Side-chain replacements in a minibinder against a Marinobacter response regulatory protein

The target is a response regulatory domain-containing protein from Marinobacter, possibly a single domain of it: MTSDNRPPVILIAEDDPDDQLMLQDAFEETCEHCQLRFVSDGVELMALLLGEESAGPLPDLLLLDLNMPLKDGRQSLVEIRSEPSLQQLPTVILTTSRNDEDRAFCLAQGANDYLVKPSSYTELIDIVKALETWWESP

The starting design is a minibinder of 66 residues: MSALEREREFLKAINLVLRREAERIIAKSGGLSGKEREERLKALDEIYSKQQAILERIRKIERLLQ

This is the structural model for those sequences.
Amino acid sequence: MTSDNRPPVILIAEDDPDDQLMLQDAFEETCEHCQLRFVSDGVELMALLLGEESAGPLPDLLLLDLNMPLKDGRQSLVEIRSEPSLQQLPTVILTTSRNDEDRAFCLAQGANDYLVKPSSYTELIDIVKALETWWESP
Amino acid sequence: MSALEREREFLKAINLVLRREAERIIAKSGGLSGKEREERLKALDEIYSKQQAILERIRKIERLLQ
């Protein structure tokens, strides 16, 4: 018997406050019960995932932007996939980069998907809705 | 400050104005009608698309300044 009714926890690594604001609203429109946690750089991300503040269960999904200060998303992805305790963390890249090299690199390093930030808020809502598959049973 | 650096700072200022408008729209709550909700989504759609275009231009400027 399973009784896990905890809200999904979505960790979002994104340094742009405009994108944070829009993502927060998009999730509120599509998943009112989701709990969002934001980090603004890869150092903060790794400290949250591996530090003393990581006493709880892992998030159900990591949304990872590539363009972050200090430690960017590419470095963070490599570190996440090299840590045994984090290898199963669903990690989806959500970034403005349309660069084929970035896409190929991230997928080769084990990102579960690579999504380009859309040019419209309506499309952002659609993307957030599609992400539900990561915390819902197949 | 170069012309490109001035443009970058101007674009950042425009983005801040857009963020404050988005914050006002998002902070509005209460029972929105279907028409009010549609207008809200349209307003956020316009703000979001402008912010993405501005960010794209800022990143291009930063590459040119390297």

All structures and binding changes here come from a model's prediction and assessment of each interface, and none is measured.

The first trial changes R to Y at position 40, in the binder's second helix, where arginine forms salt bridges with the target's D25 and E29. The variant ranks far lower than the starting design, and the model cannot place it reliably. A neutral ring probably cannot make up for the lost charge pairing here.

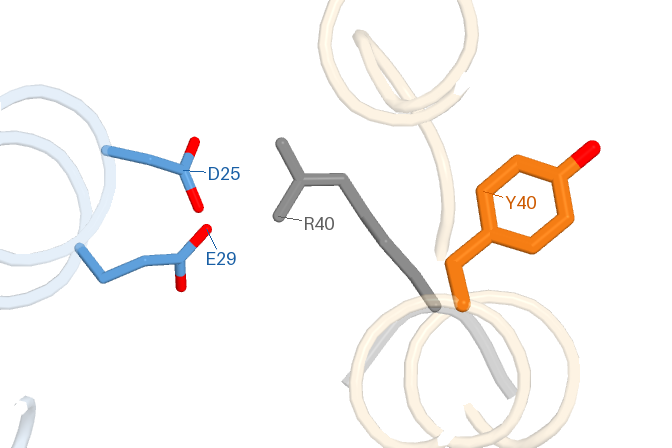
R to Y at position 40, overlaid on the earlier pose, with the old side chain gray, the new one orange and target D25 and E29 blue. Only one of the repeated predictions is pictured each time, with dashes for its possible hydrogen bonds; the text counts only contacts that most of the models share.

Trial 2 changes the same salt-bridging residue, R to N at position 40. This is computed to be very unfavorable. No dependable binding pose emerges, plausibly because asparagine is uncharged and too short to span the two target carboxylates.

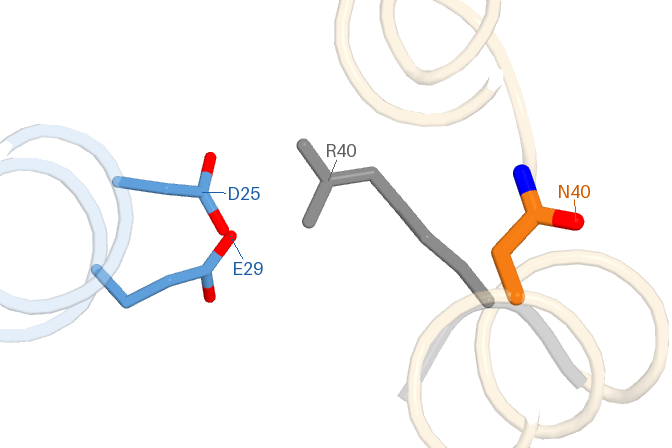
R to N at position 40, overlaid on the earlier pose beside target D25 and E29.

Trial 3 changes L to M at position 44, a second-helix residue lying against the target's M22 and Y121. The variant outperforms the start in silico and becomes the best design so far. Methionine touches the same two residues, so its flexible, unbranched chain may simply fit this hydrophobic surface better.

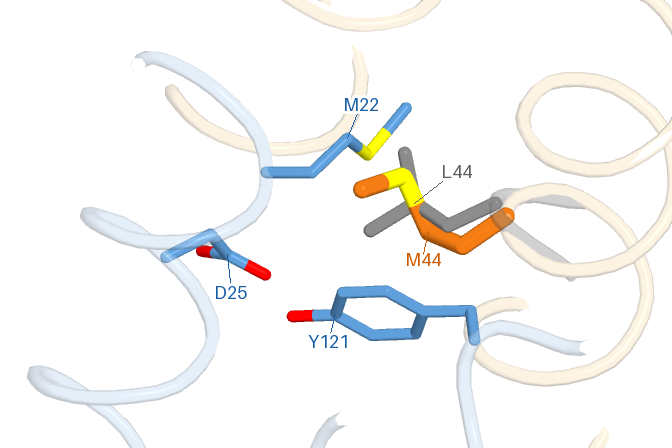
L to M at position 44, with target M22, D25 and Y121.

With binder M44 in place, trial 4 repeats R to Y at position 40, again removing the salt bridges to target D25 and E29. The ranking is essentially unchanged, and arginine stays. Tyrosine now hydrogen-bonds to target D25. The contrast with trial 1 suggests that M44 steadies the interface enough to tolerate it.

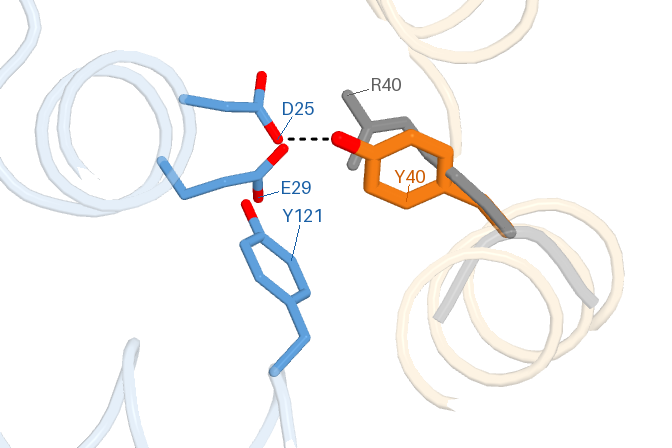
R to Y at position 40, with target D25, E29 and Y121.

Trial 5 changes M to V at position 44, where methionine contacts target M22 and Y121. The variant is expected to be a much weaker binder, and its placement is uncertain. Valine is probably too short to fill the space, and its beta branching suits a helix poorly.

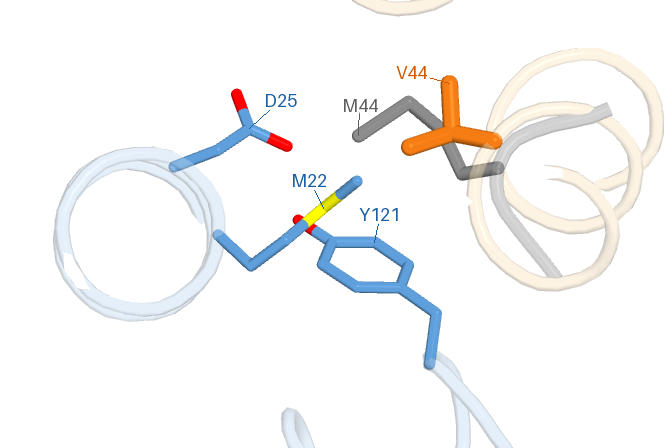
M to V at position 44, overlaid on the earlier pose beside target M22, D25 and Y121.

Trial 6 changes I to K at position 26, in the first helix, where isoleucine rests against target L21 and D25. The modelled interaction gets much weaker. Lysine forms salt bridges with target D25 and E28 but leaves L21. Binder R19 also switches from target D18 to D25, while binder E23 loses L21 and approaches the like-charged D25. The new charge pairs apparently cannot repay the disturbed packing.

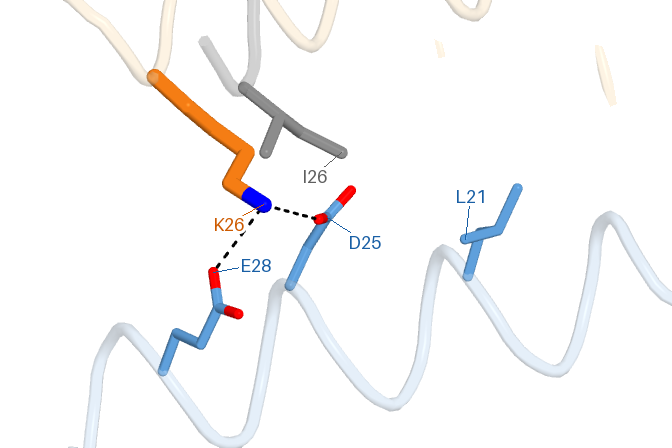
I to K at position 26, with target L21, D25 and E28.

In trial 7 the replacement is Q to R at position 52, where the second-helix glutamine hydrogen-bonds to target D19. It is computed to be favorable and is carried forward with M44. Arginine makes a salt bridge to D19, which seems to outweigh both its proximity to the target's positive K117 and the loss of packing between binder L55 and target D16.

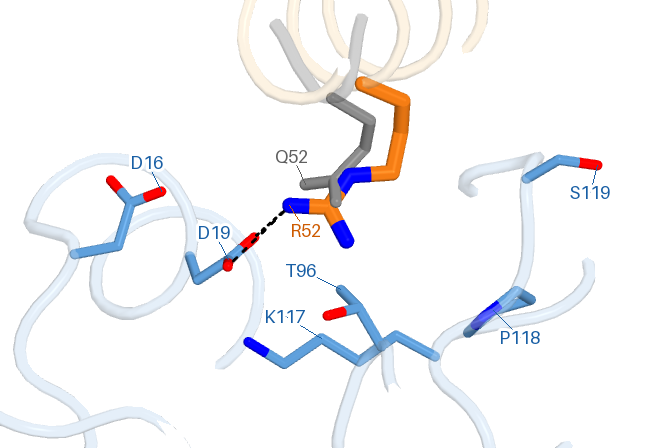
Q to R at position 52, with target residues including D16, D19 and K117.

Trial 8 changes I to W at position 47, a second-helix residue in contact with target M22. The variant ranks far below the best design so far. Tryptophan keeps M22 and reaches target D18, but binder M44 loses a contact it has by now made with target D25. The bulky ring may disturb the close fit around it.

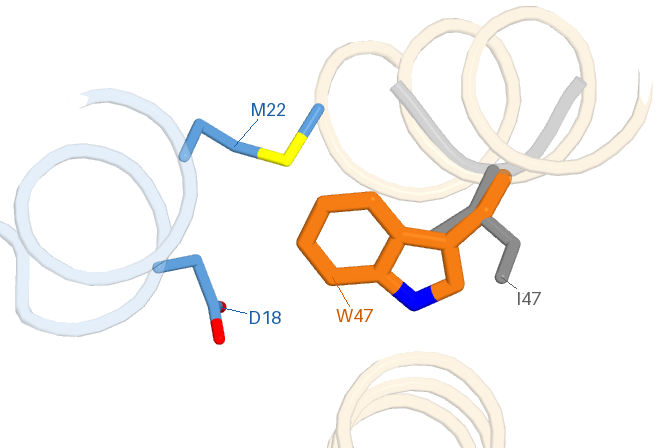
I to W at position 47, with target D18 and M22.

Trial 9 changes R to L at position 40, whose salt bridge at this stage is with target D25. The variant underperforms badly in silico. Leucine finds no lasting partner, presumably because it offers no polar group to an acidic patch. The first helix also rearranges its contacts: binder R19 leaves target D18 for L21 and D25, and binder E23 comes away from L21.

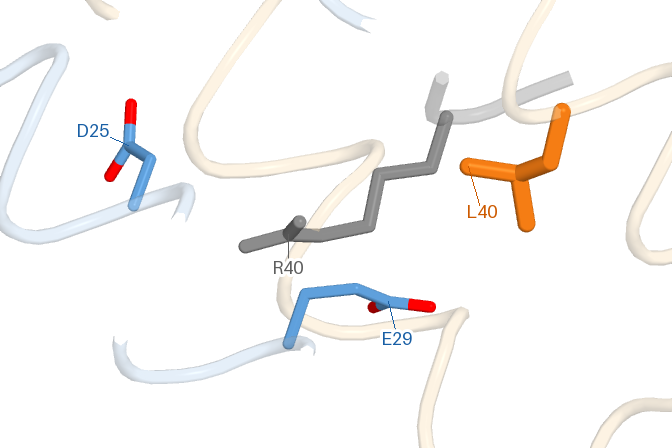
R to L at position 40, with target D25 and E29.

Trial 10 changes R to K at position 37, early in the second helix, where arginine pairs with target E29. The modelled interaction is about as strong as before, and arginine is retained. Lysine makes no persistent contact with the target, which suggests that this particular salt bridge is dispensable.

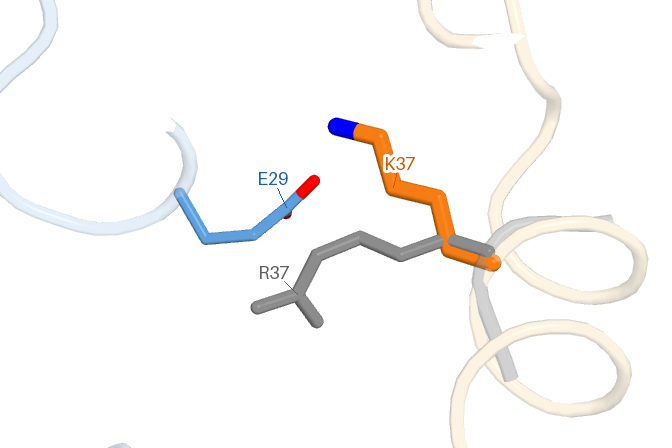
R to K at position 37, with target E29.

Trial 11 changes M to F at position 44, where methionine lies against target M22, D25 and Y121. The replacement is computed to be strongly unfavorable. Phenylalanine touches the same residues, so the contacts alone do not explain the loss. A rigid ring may fit poorly where methionine can bend.

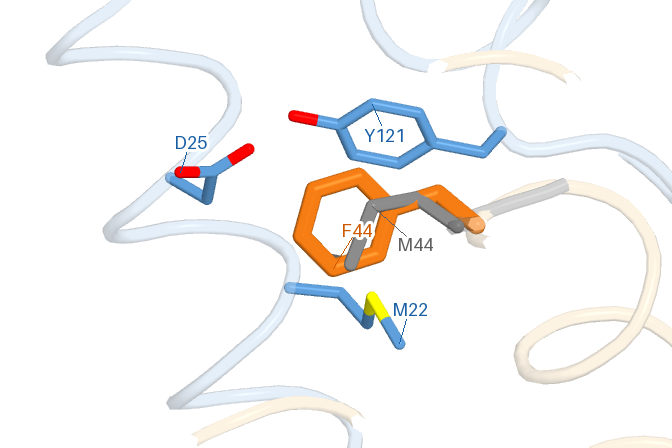
M to F at position 44, with target M22, D25 and Y121.

Trial 12 changes E to A at position 9, a first-helix site with no stable target contact. The variant ranks far lower. Alanine has no target partner either, yet binder R19 and E23 shift as in trial 9. No direct contact accounts for this, and an indirect effect on the binder's own structure or charge balance is possible.

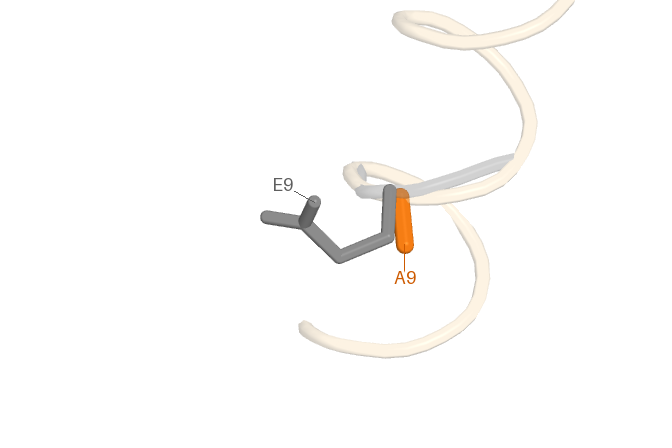
E to A at position 9, with the old binder overlaid on the new pose and no target residue near enough to draw.

Trial 13 changes R to E at position 40, reversing the charge that pairs with target D25. A much weaker binder is expected. Glutamate sits near target E29, where repulsion is likely. Binder R19 again moves from target D18 to D25, perhaps drawn to the carboxylate left unpaired.

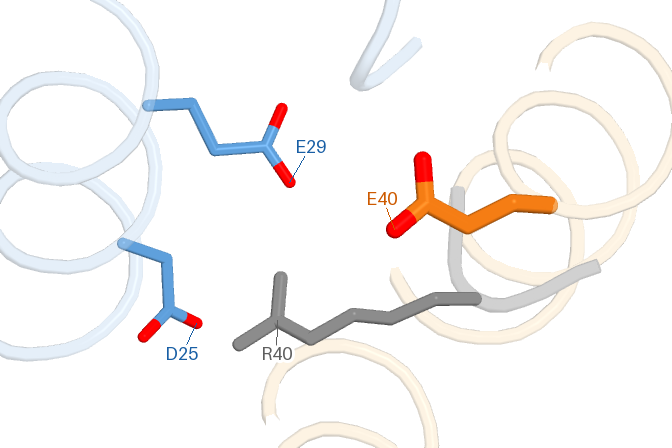
R to E at position 40, with target D25 and E29.

In trial 14 the replacement is I to S at position 47, removing a hydrophobic neighbor of target M22. The modelled interaction weakens sharply. Serine holds no target contact, and binder Q51 loses its hydrogen bond to target D18, although binder R59 gains a salt bridge with target D16. Together with the tryptophan result, this points to a need for a medium-sized hydrophobic residue.

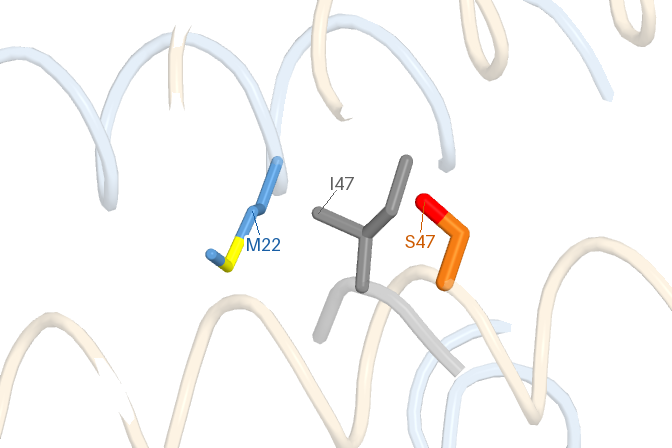
I to S at position 47, with target M22.

Trial 15 changes R to A at position 40, cutting the partner of target D25 back to a methyl group. The variant underperforms by a wide margin in silico. Alanine does not engage the target, and binder R19 and E23 rearrange as in trial 9. The position seems to need both reach and a hydrogen-bond donor, which arginine and tyrosine share.

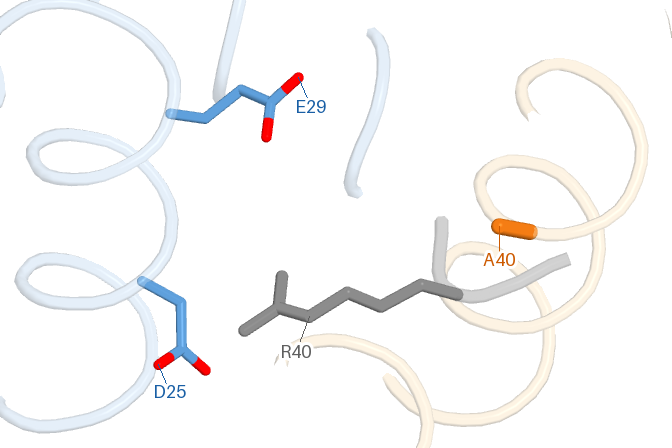
R to A at position 40, with target D25 and E29.

Trial 16 changes E to A at position 23, where the first-helix glutamate leans on target L21. The variant ranks lower. Alanine only grazes L21, and binder M44 and D45 lose packing against target D25 and Y121, respectively. Glutamate's methylene groups probably provide useful cover for the leucine.

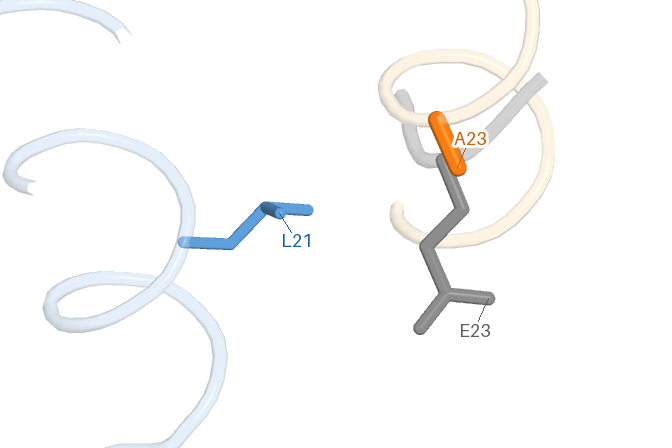
E to A at position 23, with target L21.

Trial 17 changes I to N at position 26, where isoleucine touches target L21 and D25. This is computed to be unfavorable. Asparagine hydrogen-bonds to D25 but gives up L21, and binder R19 and E23 shift once more. As with lysine, a polar contact appears to be a poor exchange for hydrophobic packing here.

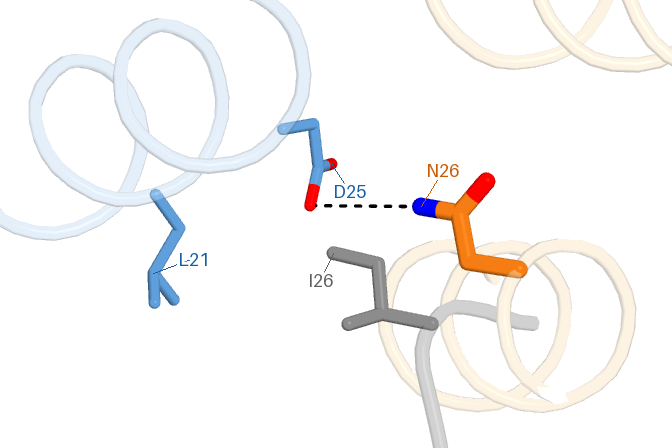
I to N at position 26, with target L21 and D25.

Trial 18 changes R to V at position 37, a salt-bridge partner of target E29. The variant is expected to be a far weaker binder, and the model settles on no convincing pose. Since lysine loses the same bridge harmlessly, the likelier causes are the missing positive charge or valine's low helix propensity.

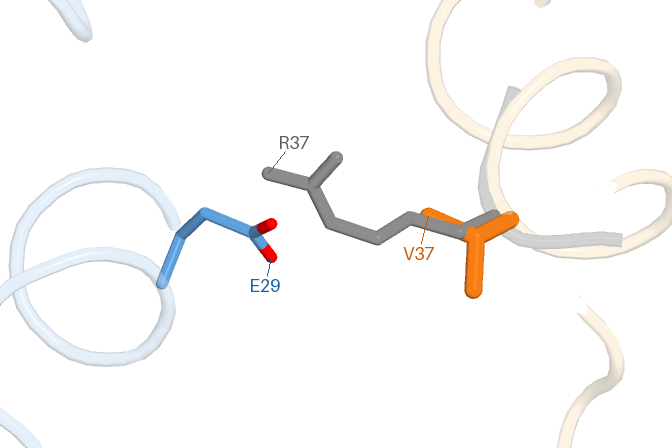
R to V at position 37, overlaid on the earlier pose beside target E29.

Trial 19 changes L to K at position 55, where the second-helix leucine only brushes target D16. The modelled interaction gets stronger, and the replacement is kept. Lysine forms salt bridges with target D16 and D18 and lies along D18, while binder R19 loses its packing there but keeps its salt bridge. A long, positive side chain probably suits this acidic patch better than a hydrophobic one.

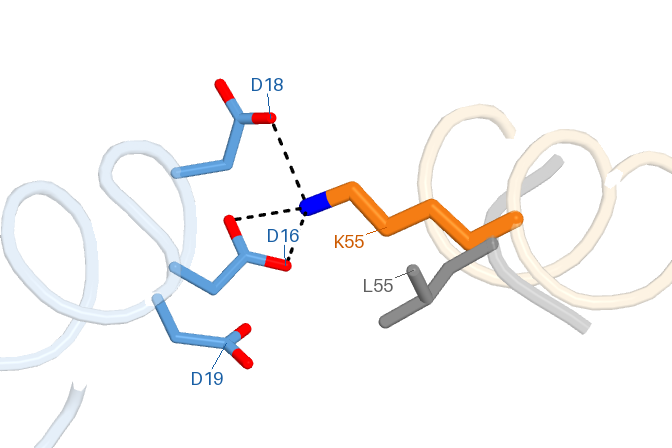
L to K at position 55, with target D16, D18 and D19.

The best design overall combines L to M at position 44, Q to R at position 52 and L to K at position 55. It ranks far higher than the start, and its interface is predicted with confidence. Its sequence is: MSALEREREFLKAINLVLRREAERIIAKSGGLSGKEREERLKAMDEIYSKQRAIKERIRKIERLLQ

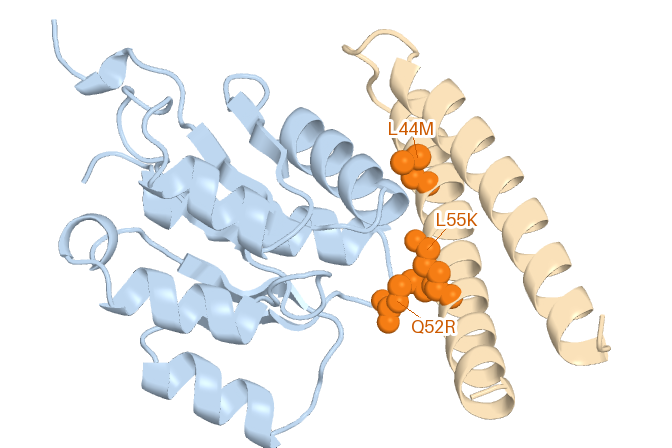
The final complex, with the target pale blue, the binder pale orange and the side chains that differ from the start as orange spheres.

The predictions favor a binder that covers the target's L21, M22 and Y121 with closely fitted hydrophobic side chains. Binder position 44 does best with flexible methionine, ahead of leucine and far ahead of valine or phenylalanine. Positions 26 and 47 favor isoleucine over the replacements tried, and position 23 appears to need enough length to reach target L21. Binder L41, D45 and Y48 engage the region around target Y121, and binder N15 and Q51 hydrogen-bond to target D18, though no trial tests these positions.

Around this center, the predictions favor long, positive side chains facing the target's acids. Arginine at binder position 40 pairs with target D25 and E29, and tyrosine matches it only with binder M44 present. Position 37 accepts arginine or lysine, and lysine at position 55 bridges target D16 and D18. Arginine at position 52 is favorable when introduced, although its bridge to target D19 is not among the final contacts.

The predictions disfavor short, aliphatic or acidic residues at position 40, valine at 37, bulky rings at 44 and 47, and polar residues at 26 and 47. They also counsel care away from the interface, as at binder E9, and with any replacement that draws binder R19 from target D18 toward D25, a shift seen only in variants that rank lower.